# Reading a nanobody interface, one mutant at a time

Our target was an isochorismatase-like domain-containing protein: MSQSGKAFRELTGQKPSTATTSDSTLIIVDAQNEYAEGALKVTNAAETREATAGLLERYRAAKGRVVHVTHSVPEGTPVFTPGTRLAEEFDELKPKDGEKVVQKIHPSAFADTVLHDYLRGSGGQKIVLAGYMAHVCVSTTARDGARLGYDVLIAEDCVGDRDIPGASGAEVTKMVMHELADFFATVVKSTDIK

Our starting binder was a 126-residue nanobody: EVQLVESGGGLVQPGGSLRLSCAASGRTSSLSYMAWYRQAPGKGRELVAGILFGVLPIYADSVKGRFTISRDNAKNTLYLQMNSLRPEDTAVYYCAALGVDTDSPDPGQRSVYMYWGQGTLVTVSS

Predicted starting complex, target first:
Amino acid sequence: MSQSGKAFRELTGQKPSTATTSDSTLIIVDAQNEYAEGALKVTNAAETREATAGLLERYRAAKGRVVHVTHSVPEGTPVFTPGTRLAEEFDELKPKDGEKVVQKIHPSAFADTVLHDYLRGSGGQKIVLAGYMAHVCVSTTARDGARLGYDVLIAEDCVGDRDIPGASGAEVTKMVMHELADFFATVVKSTDIK
Amino acid sequence: EVQLVESGGGLVQPGGSLRLSCAASGRTSSLSYMAWYRQAPGKGRELVAGILFGVLPIYADSVKGRFTISRDNAKNTLYLQMNSLRPEDTAVYYCAALGVDTDSPDPGQRSVYMYWGQGTLVTVSS
Repeated sequence: MSQSGKAFRELTGQKPSTATTSDSTLIIVDAQNEYAEGALKVTNAAETREATAGLLERYRAAKGRVVHVTHSVPEGTPVFTPGTRLAEEFDELKPKDGEKVVQKIHPSAFADTVLHDYLRGSGGQKIVLAGYMAHVCVSTTARDGARLGYDVLIAEDCVGDRDIPGASGAEVTKMVMHELADFFATVVKSTDIK
Repeated sequence: EVQLVESGGGLVQPGGSLRLSCAASGRTSSLSYMAWYRQAPGKGRELVAGILFGVLPIYADSVKGRFTISRDNAKNTLYLQMNSLRPEDTAVYYCAALGVDTDSPDPGQRSVYMYWGQGTLVTVSS
């Protein structure tokens, strides 16, 4: 396997970050049934939701900080349809008492939400992103998080995407992880977060 | 506070065209998702067209190919161009927007709201 280039962060001397369940906030972005069963079904929903459930359980066992972000749409919208199962979070990932819930209407979890204020008041500088879709809400949230000064990590086995014209969901996810790791975030496996 | 005001309704013959406008005013920076709904006499309100995720136009099947939604950000105005109108398009048309309350007295809470205009009547008959 040949290396075709160095990441921008490497060229500027920046080392990959690390996170533990104690020094970071887990942010689960839009883990809603639309992505498992709906028109926006992602290609690896089963695998990614299992990995996310494992990561969530470790944060809960450590009494770590967890934020659940959900996307909201107007009534009658054919995706994330309000009042239906498609709008609900995956059963195994639903919030528990003491975990923060944030609703959003933009791709970024930071845009017009309390997320930034919440993290400044209760969380440190490290955030770990999981959820969907890699190229839309995860990507925009990661890029906003970096702009706002957070140390952003992505648990790559906890994010996924759907097939789009020209690329499979796996190809889309992989390229997004490369782009984010180049400049905005540190990409890790969920099992690397201890 | 957000206000939505529709205009452009009226009486038109089948096959005709109308353009509806929705002027948004007040704290419009908290709005992201705008849509048109309609309610025929004795029926429930239904989505006609919207801008999903703020970028992707969507349409009810009954209006695809005939109606076009658009937005003029400089004027804070949402439009619905209605072509090839049919008697079954007769309804009160409402502008709606999904927004958040960024001035909540509870700093840990921000609510998602549907804002609605007053409606404009469209009648399609010969």

Numbering runs sequentially along each chain, with no antibody scheme. All structures and binding outcomes here were computed, and none was measured.

The site consisted mostly of target loops. One stretch, H71 to F80, ran from a strand into a largely nonpolar loop carrying the acidic E75. A second included Q103, I105 and H106, and a third led from D112 and T113 into a helix bearing V114 and D117.

The nanobody met the first stretch with CDR2 and several framework residues, while CDR1 reached both the first and second. CDR3 touched all three, with its L98 lying against target S72, V73, P74 and I105. Each mutant was compared with the best design so far, which we will call the template.

## V112P

Given V112P, the mutant was expected to surpass the starting design in binding the target. The valine in CDR3 had rested against target Q103 and I105. Proline kept both and also reached target S72. Elsewhere, binder S30 gained a backbone hydrogen bond to target H106, while binder V100 left target D112. Proline's compact ring restricts the backbone, so it may have steadied the loop in a shape that fitted. This mutant became the template.

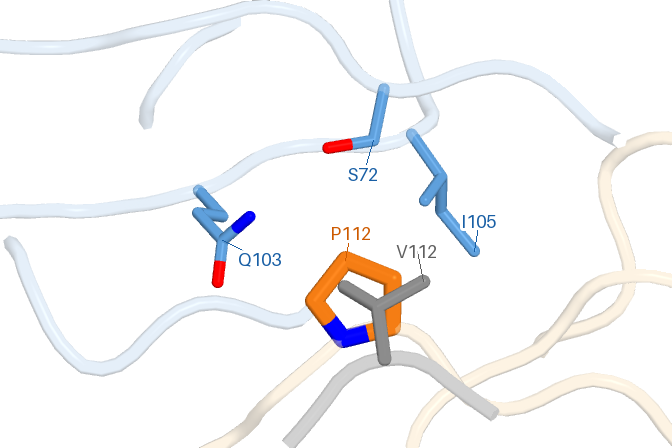
V112P beside target S72, Q103 and I105, with the old side chain gray, the new one orange and target residues blue. Each close-up shows one of several predicted models, with close polar atoms joined by dashes; the description keeps to bonds found in a majority of the models.

## L31Y+S32N

For L31Y+S32N, the prediction was a neutral change. In CDR1, L31 had only grazed target H106, while S32 had touched target I105 and H106 and hydrogen-bonded to the I105 backbone. Neither replacement held a lasting contact. Binder L52 picked up target T77, which may have compensated, or perhaps the lost contacts were worth little. The template stayed.

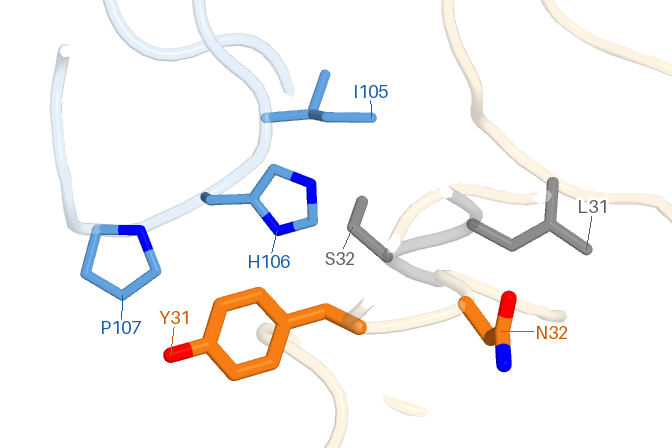
L31Y+S32N near target I105, H106 and P107.

## P112E

Adding P112E was predicted to make binding weaker. Glutamate hydrogen-bonded to target S72 but gave up proline's contacts with target Q103 and I105. The nanobody shifted, losing hydrogen bonds from its S30, S32 and R110. A flexible, charged side chain probably suited the nonpolar I105 surface poorly, and proline was retained.

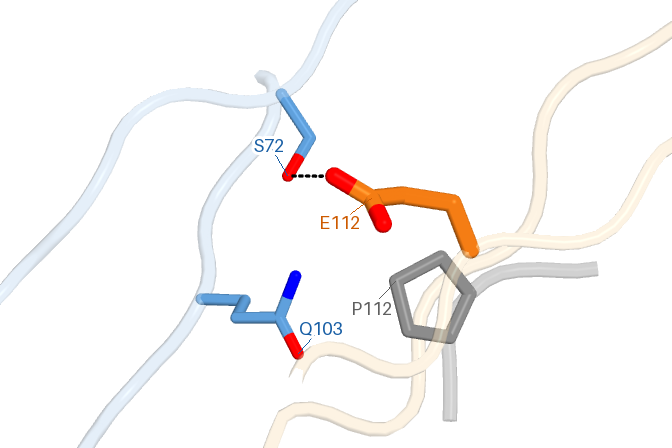
P112E beside target S72 and Q103, with the old binder laid onto the new pose.

## F53G+P112Q

With F53G+P112Q, the mutant was expected to fall far short of the template. Binder F53 had leaned on target H71, and binder P112 on target S72, Q103 and I105. The mutant could not be placed reliably on the target, so we had no new contacts to read. Removing an aromatic ring and a backbone constraint together may have cost too much, though we could not divide the blame.

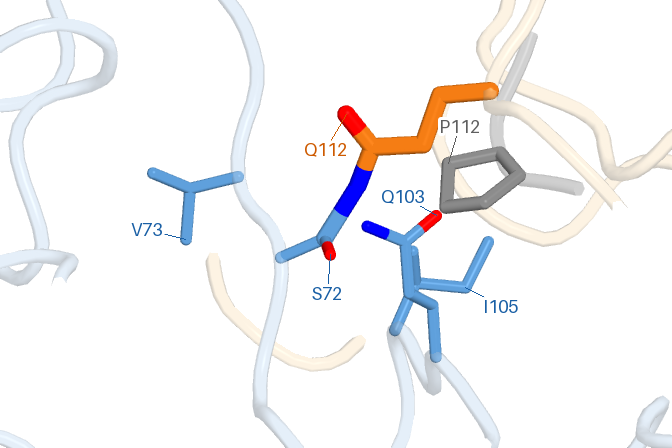
P112Q with target S72, V73, Q103 and I105.

## S30Y+F53G

The computed verdict on S30Y+F53G was a setback. Binder S30 had touched target D112 and made a backbone hydrogen bond to target H106, whereas tyrosine merely brushed target I105. Glycine, lacking a side chain, lost F53's contact with target H71. Either loss could have mattered, and a new hydrogen bond from binder Y33 to the target I105 backbone apparently did not cover them.

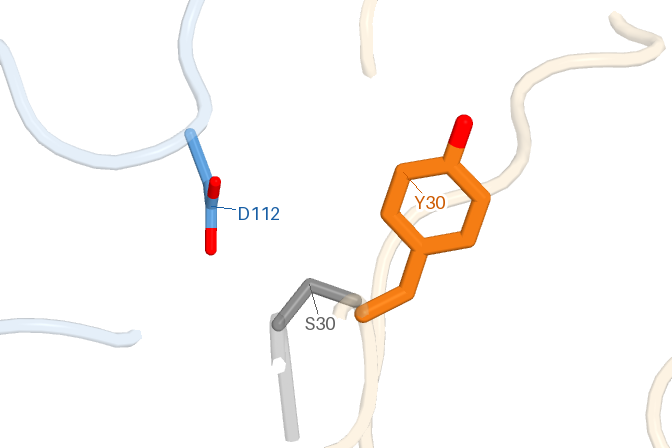
S30Y near target D112.

## Y33Q+R110W

Introducing Y33Q+R110W was predicted to tighten binding. In CDR1, Y33 had touched target P74 and hydrogen-bonded to T77. Glutamine lay against target V73 and P74 and bonded to the backbone of target S72 and I105, a natural role for an amide that both donates and accepts hydrogen bonds.

In CDR3, tryptophan gave up arginine's bond to the target T113 backbone, but its broad ring covered target D112 as well as T113 and V114. Either swap could have supplied the gain, and both entered the template.

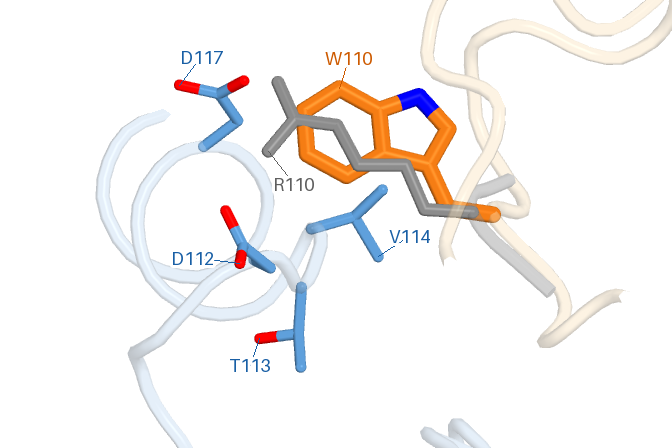
R110W with target D112, T113, V114 and D117.

## L31R+P107R

Given L31R+P107R, the nanobody was expected to outdo the template. Binder L31 and P107 had hardly reached the target. Now R31 formed a salt bridge with target D112 and a backbone hydrogen bond to target H106, while R107 formed a salt bridge with target D117. Nearby, binder Q33 traded its bond to target S72 for one to H106, and binder S32 let go of target I105.

Long, positive side chains plausibly reached acidic groups that the shorter residues could not use. Both were carried forward, although their separate shares were unknown.

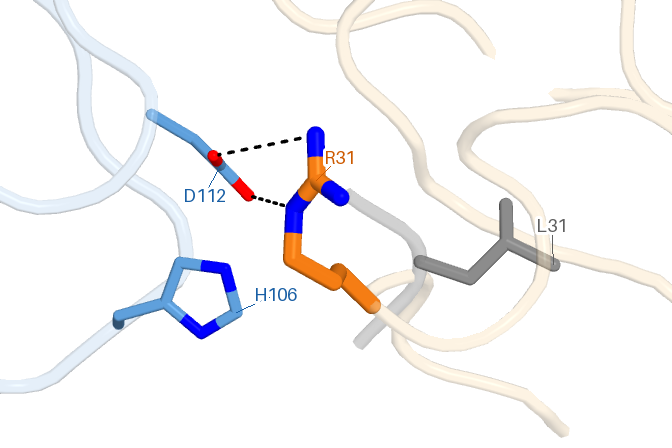
L31R beside target H106 and D112.

## R31N+R107K

R31N+R107K came out as a predicted setback. Neither new residue kept a stable hold on the target, so the salt bridges to target D112 and D117 disappeared. Asparagine is short and neutral, but notice that lysine kept the charge and still lost its partner. Arginine's reach and broad guanidinium group may therefore have mattered too. The template kept its arginines.

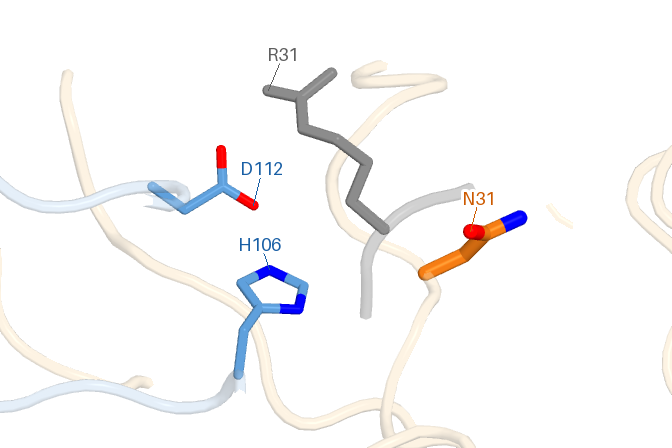
R31N beside target H106 and D112.

## L98A+G99V

Adding L98A+G99V was expected to weaken binding. Binder L98 had spanned target S72, V73, P74 and I105, and alanine reached only P74. Binder G99 had skimmed target I105, and valine found no firm contact. The binder moved, and its R31 and Q33 lost hydrogen bonds. Shrinking the leucine probably left a gap, though replacing a flexible glycine could also have strained CDR3.

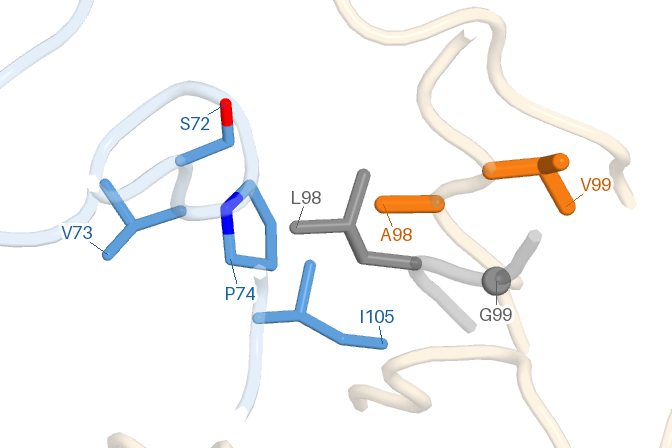
L98A+G99V with target S72, V73, P74 and I105.

## Q33S

With Q33S, the mutant was expected to bind less well than the template. Glutamine had hydrogen-bonded to target H106 and the I105 backbone, whereas serine simply touched target P74. Binder R31 also lost its hold on target H106 and D112. Serine was polar too, but seemingly too short to make the same connections.

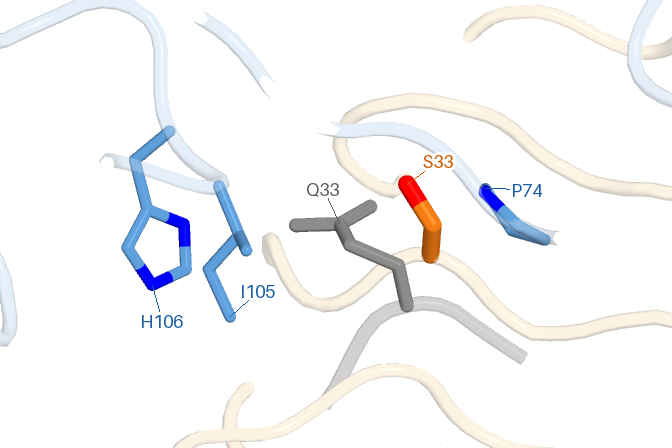
Q33S with target P74, I105 and H106.

## W110R

For W110R, the modelled result was a step backward. Restoring the original arginine gave up the cover over target D112, T113 and V114. In an altered pose it touched target V101 instead, and binder R31 lost its salt bridge. This single swap supported tryptophan's own value in this template, probably as a broad packing surface.

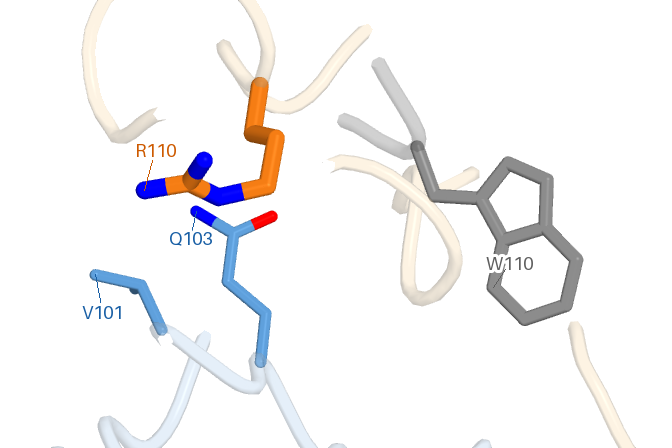
W110R near target V101 and Q103, with the old binder laid onto the new pose.

## R107F+W110L

Putting R107F+W110L into the binder was predicted to loosen binding. Phenylalanine could not replace the salt bridge to target D117, and leucine did not take over tryptophan's place on target D112, T113 and V114. Neither settled against the target, which suggested that hydrophobicity alone was insufficient on this partly acidic patch.

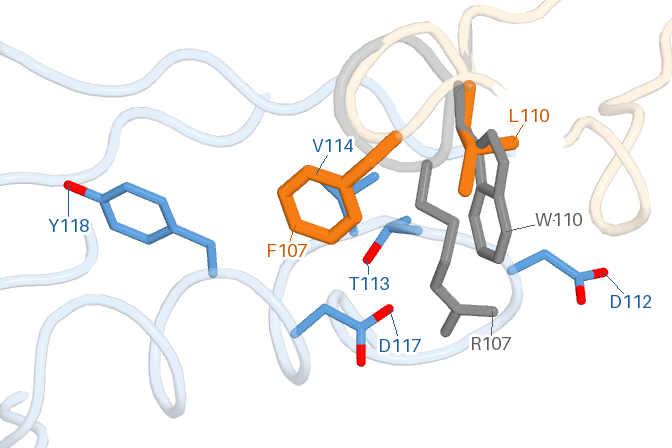
R107F+W110L with target D112, T113, V114, D117 and Y118.

## F53W

Given F53W, the mutant was expected to trail the template. In CDR2, phenylalanine had nestled against target H71 and F80. Tryptophan hydrogen-bonded to H71 and touched target P107, but left F80, while binder R31 lost target H106 and D112. The larger ring may have disturbed neighbouring CDR1, at a cost the new bond did not repay.

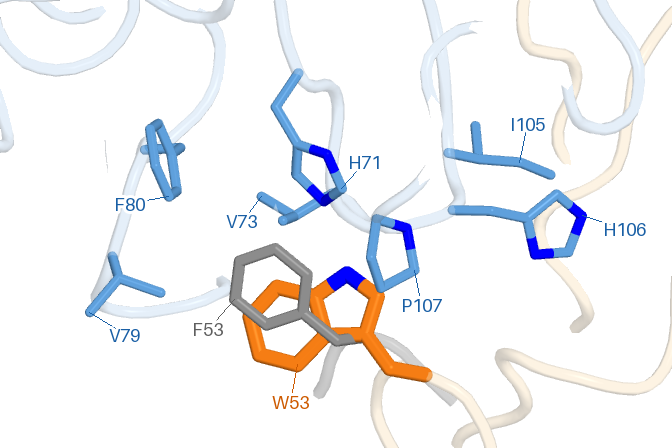
F53W among target residues including H71, F80, H106 and P107.

## F53Y

The prediction for F53Y was a setback. Tyrosine added only a hydroxyl, yet it too exchanged target F80 for target P107 while staying on H71, and binder R31 lost the same contacts. Together, these two mutants suggested that the spot preferred a plain phenyl ring to a larger, more polar one.

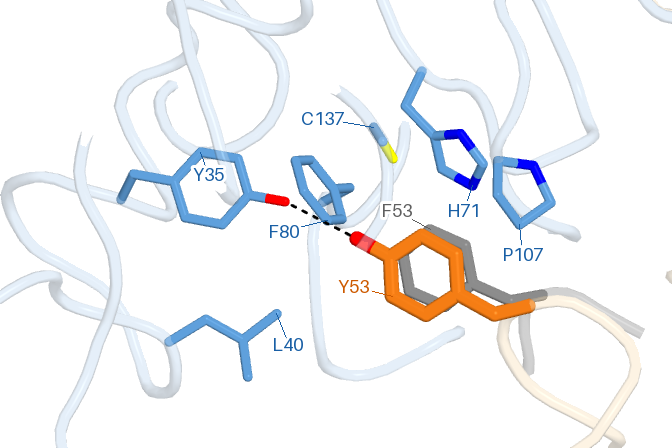
F53Y among target residues including H71, F80, P107 and C137.

## L52V

Adding L52V was predicted to make binding weaker. Leucine had reached target V79, while the shorter valine met target T77 instead. Binder Q33 lost its bond to target H106, although it regained one to the S72 backbone. Both side chains were nonpolar, so length or branching probably made the difference.

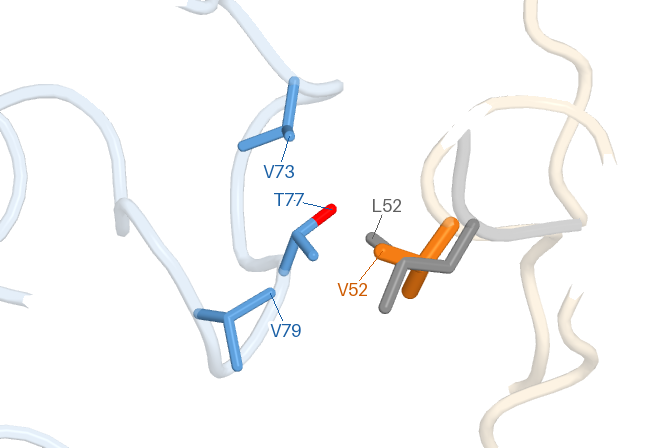
L52V with target V73, T77 and V79.

## R31N+L98R

With R31N+L98R, the mutant was expected to bind far less well than the template. Asparagine touched target H106 but offered no salt bridge to target D112. Arginine hydrogen-bonded to target S72 while abandoning leucine's packing across target V73, P74 and I105, and the nanobody repositioned. A charge in that nonpolar spot was a likely burden, although R31N may have contributed.

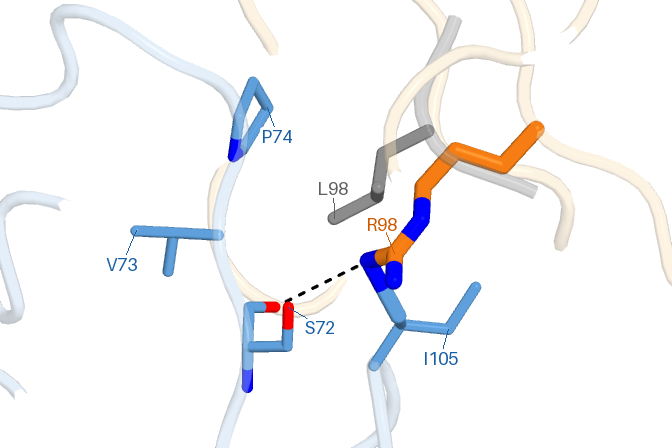
L98R with target S72, V73, P74 and I105.

## M114E

M114E amounted to a computed loss. In CDR3, methionine had lain against the ring of target P74. Glutamate gave up that contact and brought a negative charge close to target E75. Lost packing and repulsion between the acids offered a plausible explanation.

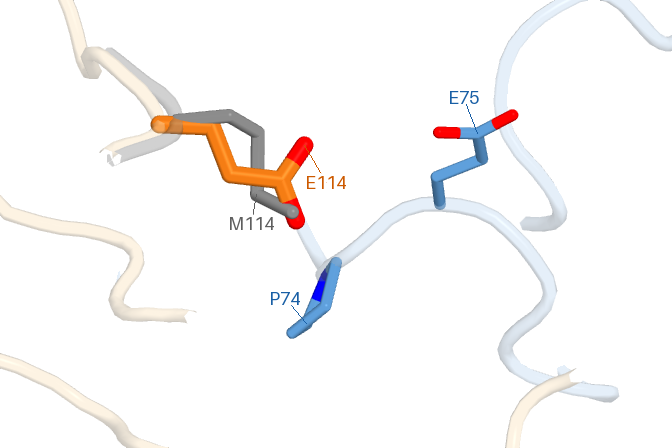
M114E beside target P74 and E75.

## L98D

Introducing L98D was predicted to make binding far weaker. Aspartate only grazed target V73 and P74, losing leucine's contacts with target S72 and I105. The pose changed, and binder R31 lost its salt bridge. Here position 98 was tested alone, and the result agreed with the alanine and arginine mutants: this spot appeared to need nonpolar bulk.

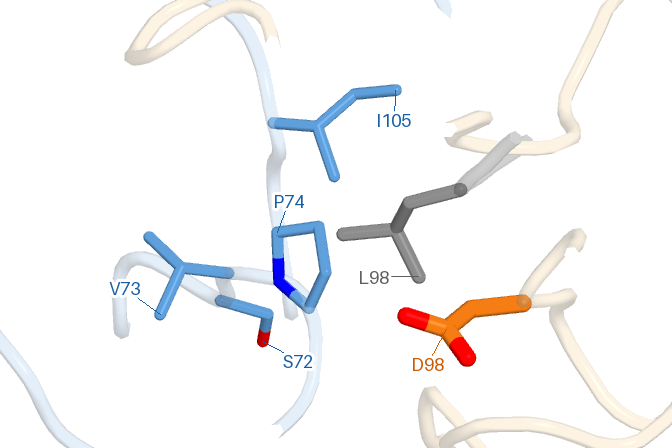
L98D with target S72, V73, P74 and I105.

## L31R+Y33Q+P107R+R110W+V112P

The best design in the series carried these five swaps: EVQLVESGGGLVQPGGSLRLSCAASGRTSSRSQMAWYRQAPGKGRELVAGILFGVLPIYADSVKGRFTISRDNAKNTLYLQMNSLRPEDTAVYYCAALGVDTDSPDRGQWSPYMYWGQGTLVTVSS

It ranked far above the start in predicted binding, and its interface was modelled with moderate confidence.

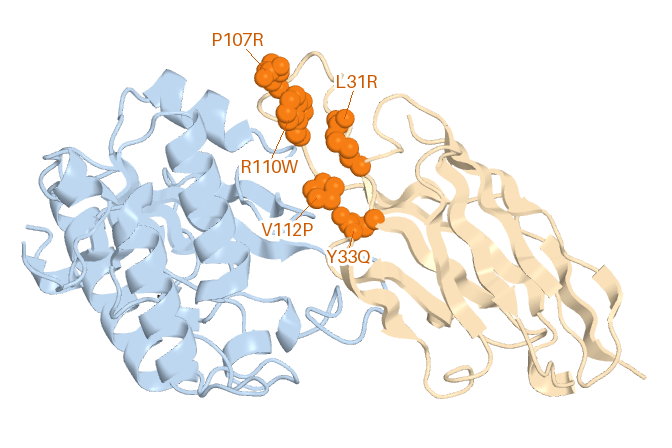
The whole complex, with the target pale blue, the binder pale orange and the side chains that differ from the start as orange spheres.

So what did this target want from a binder? The predictions favored a closely fitted nonpolar centre, with binder L98 spanning target V73, P74 and I105 and binder P112 alongside. They favored leucine at binder position 52 against target V79, phenylalanine at 53 against target H71 and F80, and methionine at 114 against target P74. Framework contacts around target E75 and G76 were present but went untested.

Around that centre, they favored glutamine at binder position 33 for hydrogen bonds to target I105 and H106, and tryptophan at 110 across target D112 to V114. Arginines at binder positions 31 and 107, supported as a pair, met target D112 and D117.

They argued against charge at binder position 98, glutamate at 112 or 114, shorter side chains at 33 or 52, and larger rings at 53. A new hydrogen bond was generally a poor trade when well-fitted nonpolar packing was lost with it.